Client: The target is the metallothiol transferase FosB, with this sequence: MPERNPYMPTFTQGSIKASMIQHSNVETSDVPRSQQWYSRVFGAEWTEDGPRYLKLGNTELHLHVEANPQPHPTNHFAIEVEDWDAWLANLRNEGIDFAPGREPKLNDGGKLAGFLHDPDGNIIEVMYHAEWH

The starting minibinder is: RRYSLEEIEELFARQGEEAIKQNPELYIEFYAQRAEDEEEAERLARFISRLAARPSAKDEEEFRRAIREAWEAVQ

Consultant: None of these binders has been made or tested; the structures and binding effects are all predictions.

Client: The first candidate carries Q22H and L26Y. Is that beneficial, detrimental or neutral?

Consultant: Detrimental, by prediction. Binder Gln22, in helix 2, hydrogen-bonds to the backbone of target Ser29, while Leu26, in helix 3, rests against target Val31 and Pro51. With both replaced, the binder cannot be placed reliably. Tyrosine may be too bulky there, but either replacement could be responsible. The starting design remains the incumbent.

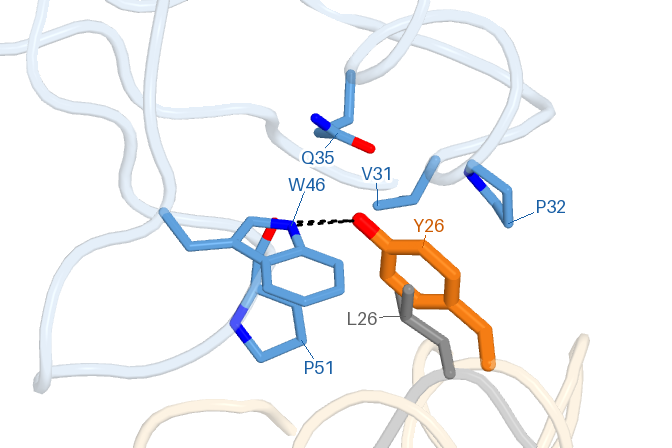
Binder replacement L26Y is shown with the old side chain gray, the new one orange, and target residues including Val31, Pro32 and Pro51 blue. Only one of the repeated predictions is pictured each time, with dashes for its possible hydrogen bonds; the discussion ignores those that don't recur across predictions.

Client: Does F30R give better affinity than the incumbent has?

Consultant: No, poorer predicted affinity. Binder Phe30, in helix 3, lies against target Trp46, Gly50 and Pro51. The arginine variant has no dependable binding geometry, plausibly because a flexible, charged chain is a poor substitute for a flat ring on this largely nonpolar patch.

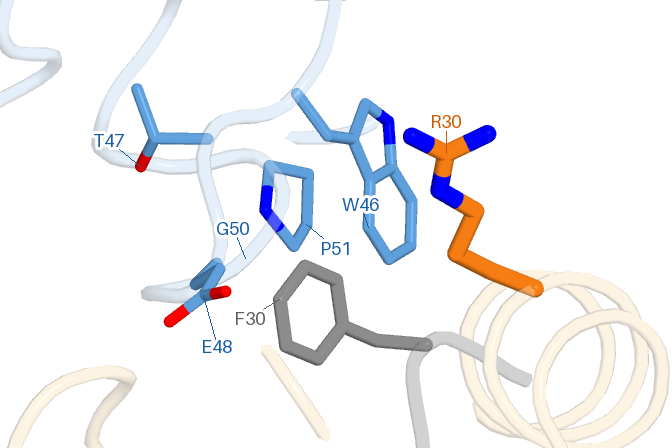
Binder replacement F30R appears with target Trp46, Gly50 and Pro51.

Client: Is E29R with F30W an upgrade or a downgrade?

Consultant: A predicted downgrade. Binder Glu29 and Phe30 both touch target Trp46 from helix 3, and once they change, the binder's placement is uncertain. Keeping position 30 aromatic is not enough here, though the larger ring's effect cannot be separated from the charge reversal next door.

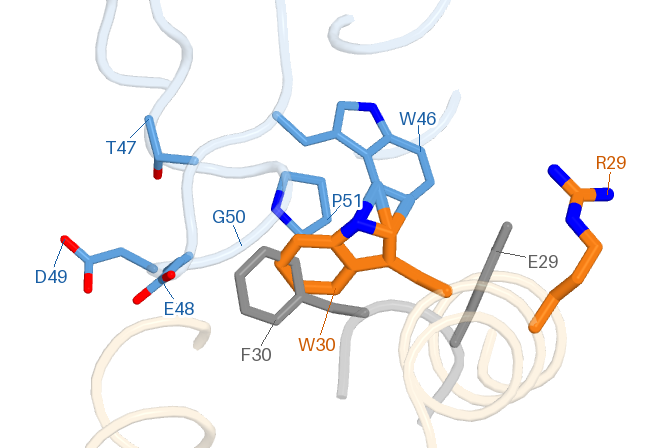
Binder replacements F30W and E29R appear with target Trp46, Glu48 and Pro51.

Client: Which label fits Q15N: beneficial, detrimental or neutral?

Consultant: Beneficial, as modelled. Like glutamine, Asn15 in binder helix 1 hydrogen-bonds to the backbone of target Asp49 and uses its own backbone to bond with target Arg52. Elsewhere, binder Leu11 now meets target Asp49 and binder Leu26 reaches target Pro32, although binder Arg14 loses its packing against Asp49. An amide one carbon shorter may let the binder settle closer. This candidate becomes the incumbent.

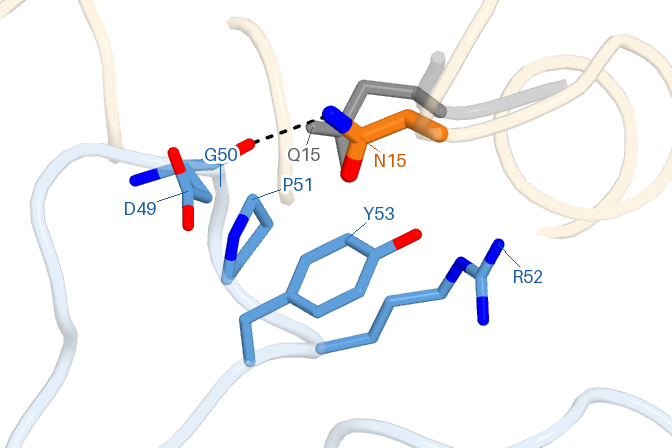
Binder replacement Q15N appears with target Asp49, Arg52 and Tyr53.

Client: Do N15E and R54A together improve on its affinity?

Consultant: No, the expected affinity is poorer. Binder Glu15 forms a salt bridge with target Arg52 but gives up asparagine's hydrogen bonds. Binder Leu11 leaves target Asp49, and binder Arg14 loses its salt bridge to Asp49 and its backbone bond to Arg52. Binder loop position 54 has no lasting target contact either way, so suspicion falls on Glu15, without proof from this pair.

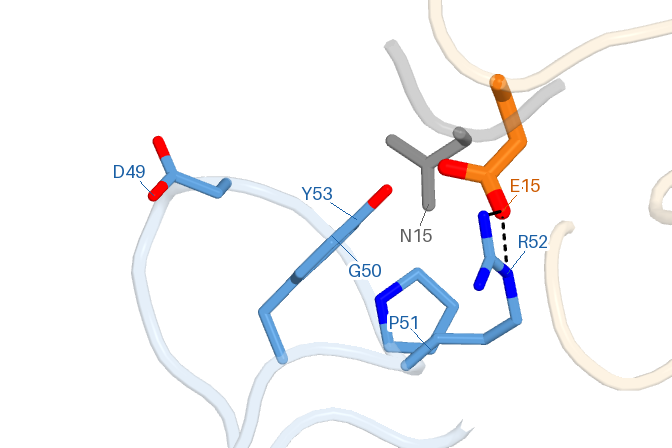
Binder replacement N15E appears with target Asp49, Arg52 and Tyr53.

Client: For binding, is E36D an upgrade or a downgrade?

Consultant: Neither; a sideways move in the predictions. This binder loop residue stays acidic and engages the target in neither form. Binder Arg14 regains its packing against target Asp49, with no evident benefit, so the incumbent keeps Glu36.

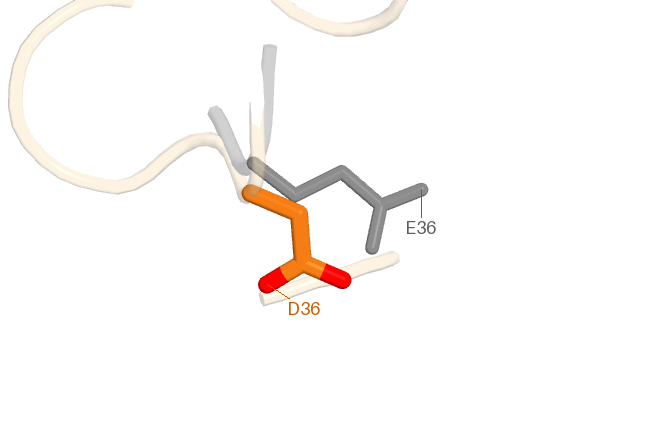
Binder replacement E36D is shown, with no target residue near enough to draw.

Client: How would you label N23S with E40Y: beneficial, detrimental or neutral?

Consultant: Beneficial, and by a large predicted margin. Binder loop residue 23 touches target Pro32 as either asparagine or the smaller serine, and position 40, in binder helix 4, has no persistent target contact before or after. The contacts do not explain the gain, and neither replacement can be credited alone. Both join Asn15 in the new incumbent.

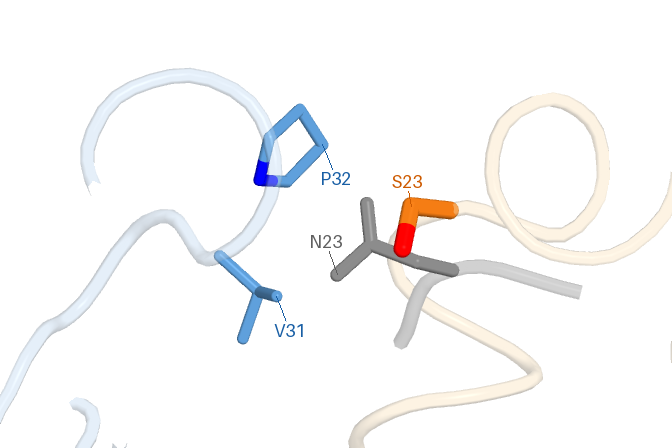
Binder replacement N23S appears with target Val31 and Pro32.

Client: Does E29F with F30L give better affinity than this incumbent?

Consultant: No, far poorer computed affinity. Binder Phe29 loses the contact glutamate makes with target Trp46. In the incumbent, Phe30 spans target Trp46, Glu48, Gly50 and Pro51, whereas leucine reaches only Trp46. Binder Leu26 also leaves target Val31 and Gln35, and binder Gln33 leaves Trp46. New contacts, including a salt bridge from binder Arg1 to target Glu48, apparently cannot offset the loosening of helix 3.

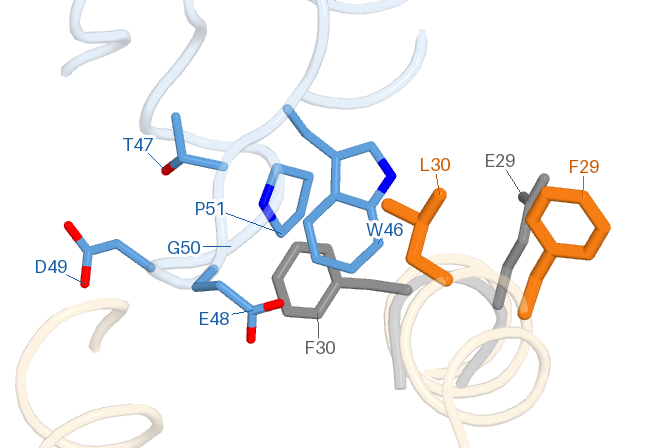
Binder replacements F30L and E29F appear with target Trp46, Glu48, Gly50 and Pro51.

Client: Is the E18Y candidate an upgrade or a downgrade?

Consultant: A large downgrade in predicted binding. Position 18, in binder helix 2, leans on target Val65 with either side chain, so the contacts leave the loss unexplained. An aromatic ring beside a valine may look attractive, but glutamate is favored here.

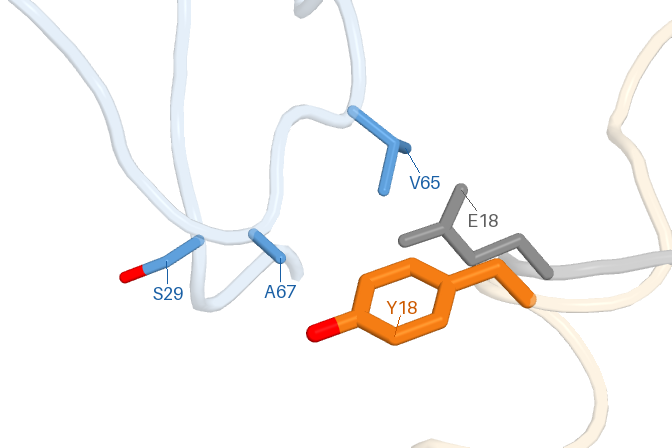
Binder replacement E18Y appears with target Ser29, Val65 and Ala67.

Client: Is N15E on its own beneficial, detrimental or neutral?

Consultant: Strongly detrimental, the predictions say. Binder Glu15 keeps the backbone bond to target Arg52, adds a salt bridge to it and touches target Tyr53. However, its bond to the backbone of target Asp49 disappears, as do binder Leu11's contact with Asp49 and binder Arg14's backbone bonds to Arg52 and Tyr53. A carboxylate cannot donate a hydrogen bond as an amide can, and it may be repelled by Asp49. This time the loss belongs to Glu15 alone.

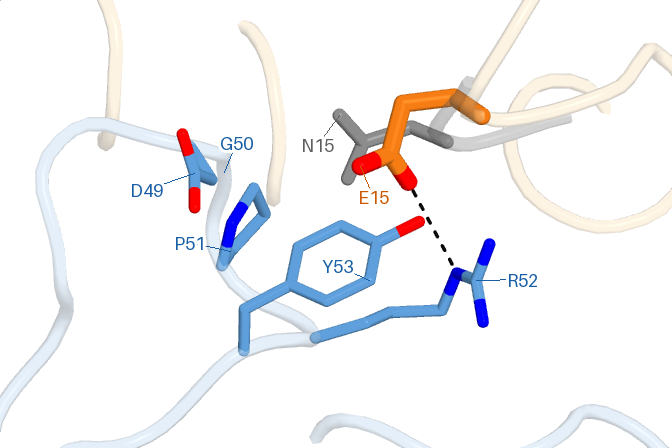
Binder replacement N15E is shown beside the target stretch from Asp49 to Tyr53.

Client: Do N15W and E29R give better affinity than the incumbent has?

Consultant: No, much poorer affinity is expected. No trustworthy arrangement of the complex emerges, so the new contacts are unknown. Tryptophan replaces the small amide that bonds to target Asp49, and arginine reverses the charge beside target Trp46; either could contribute.

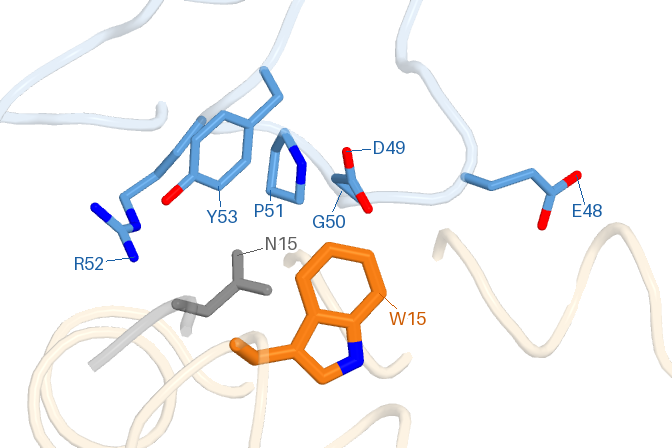
Binder replacement N15W appears with target Glu48, Asp49 and Arg52.

Client: Would R34V be an upgrade or a downgrade?

Consultant: A steep downgrade, as computed. Binder Arg34, in helix 3, forms a salt bridge with target Glu48 and a hydrogen bond to the backbone of target Thr47. Valine holds no steady contact with the target, which suggests that this position needs arginine's reach and positive, hydrogen-donating tip.

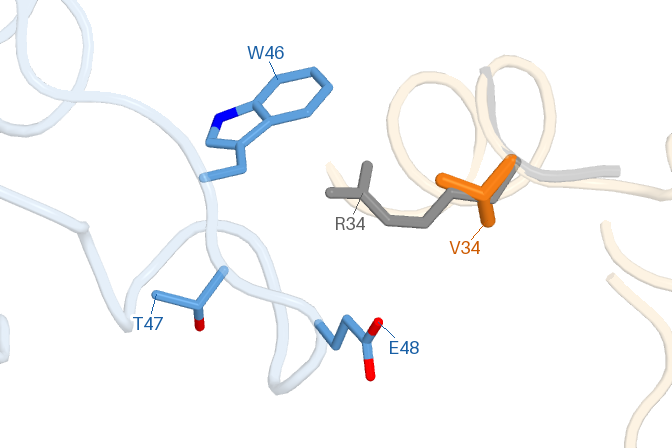
Binder replacement R34V appears with target Trp46, Thr47 and Glu48.

Client: Choose a label for F30H: beneficial, detrimental or neutral.

Consultant: Detrimental, with a large predicted loss. Binder His30 still meets target Trp46, Gly50 and Pro51, but not Glu48. Binder Leu26 trades target Val31 and Gln35 for Trp46, and binder Ala19 picks up target Arg52. The smaller, more polar ring probably covers this patch less well than phenylalanine.

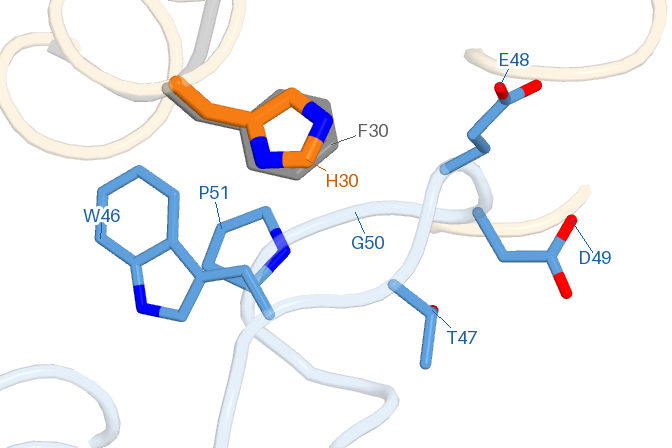
Binder replacement F30H appears with target Trp46, Glu48, Gly50 and Pro51.

Client: Does L26V with Q33I improve affinity over the incumbent?

Consultant: No, modelled affinity is far poorer. Binder Val26 retains target Pro32 and Pro51 but misses Val31 and Gln35, which leucine reaches. Position 33, also in binder helix 3, touches target Trp46 before and after. Valine's shorter reach is a plausible cause, although isoleucine may share the blame, and both new side chains are branched near the backbone, which tends to suit helices less well.

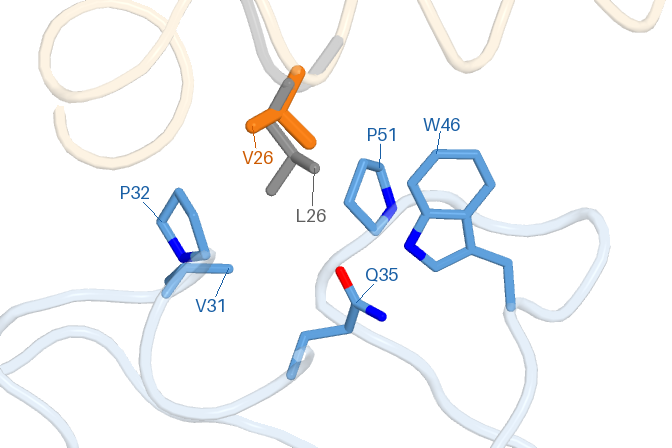
Binder replacement L26V appears with target Val31, Pro32, Gln35 and Pro51.

Client: Is N15Q with Y40E an upgrade or a downgrade?

Consultant: A major predicted downgrade. Binder Gln15 preserves the hydrogen bonds to target Asp49 and Arg52, but binder Leu11 slips off Asp49 and binder Arg14 stops packing against target Tyr53. Binder position 40 still has no stable target contact. Both replacements restore starting residues, so Ser23 alone does not sustain the incumbent's advantage. How the loss divides between positions 15 and 40 is unresolved.

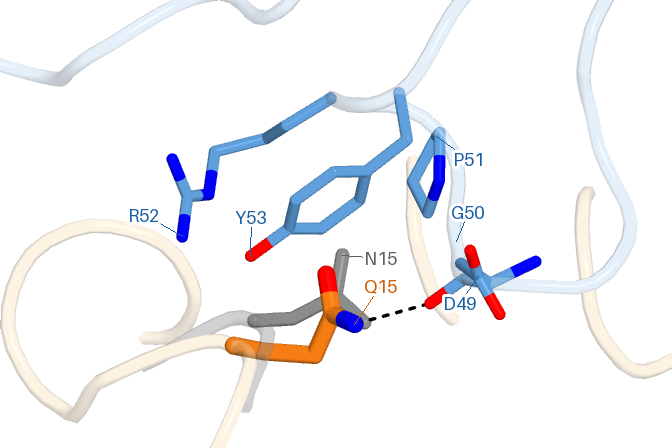
Binder replacement N15Q appears with target Asp49, Arg52 and Tyr53.

Client: Are N15F and F30H together beneficial, detrimental or neutral?

Consultant: Heavily detrimental, by prediction. The binder's position is too uncertain to assign contacts. His30 is already unfavorable alone, so Phe15's share is unknown, though its side chain cannot hydrogen-bond to the backbone of target Asp49.

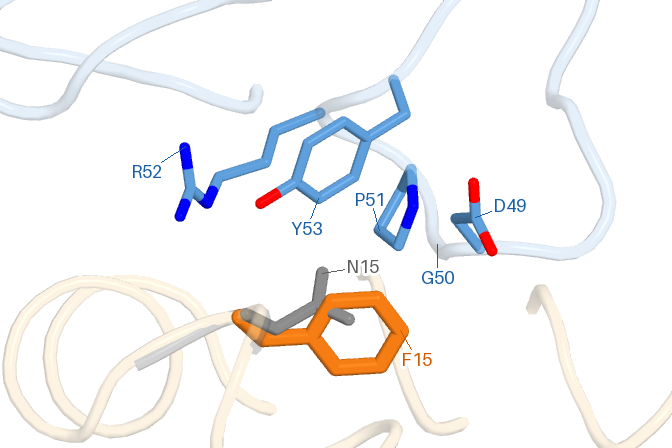
Binder replacement N15F, with the variant overlaid on the earlier design's pose, appears with target Asp49, Arg52 and Tyr53.

Client: Which design is best overall?

Consultant: The one carrying Q15N, N23S and E40Y, which has a confidently modelled interface and is predicted to bind far better than the start. Its sequence is: RRYSLEEIEELFARNGEEAIKQSPELYIEFYAQRAEDEEYAERLARFISRLAARPSAKDEEEFRRAIREAWEAVQ

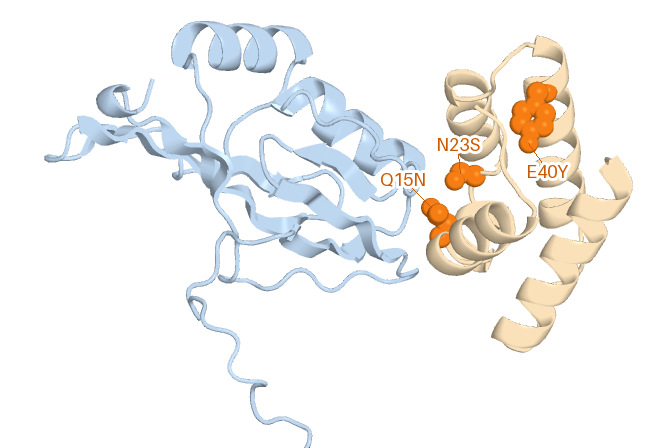
The whole final complex shows the target in pale blue, the binder in pale orange, and the side chains that differ from the start as orange spheres.

Client: What does this target want from a binder?

Consultant: The predictions favor nonpolar packing from binder helix 3, flanked by well-placed polar groups. Phe30 supplies a nonpolar ring against target Trp46, Gly50 and Pro51, and Leu26 has the length to span target Val31, Pro32, Gln35 and Pro51. Around them, binder Tyr27 meets Pro51, while binder Glu29 and Gln33 border Trp46.

The target's acidic Glu48 and Asp49 pair with binder Arg34 and Arg14, respectively, and binder position 15 does best as a short, neutral amide bonding to the Asp49 backbone. Binder Glu18 is worth keeping beside target Val65, as is binder Gln22 for its bonds to the backbone of target Ser29 and Val31. Binder Ser23 and Tyr40 are favored as a pair, for reasons the contacts do not reveal.

In the binder, the predictions argue against glutamate at 15, tyrosine at 18, arginine or histidine at 30, and valine at 34. Bulky rings at 15 and the other replacements at 22, 26, 29, 30 and 33 also fare poorly, though that evidence comes only from pairs. A new salt bridge is not expected to help if it costs the existing packing and backbone hydrogen bonds.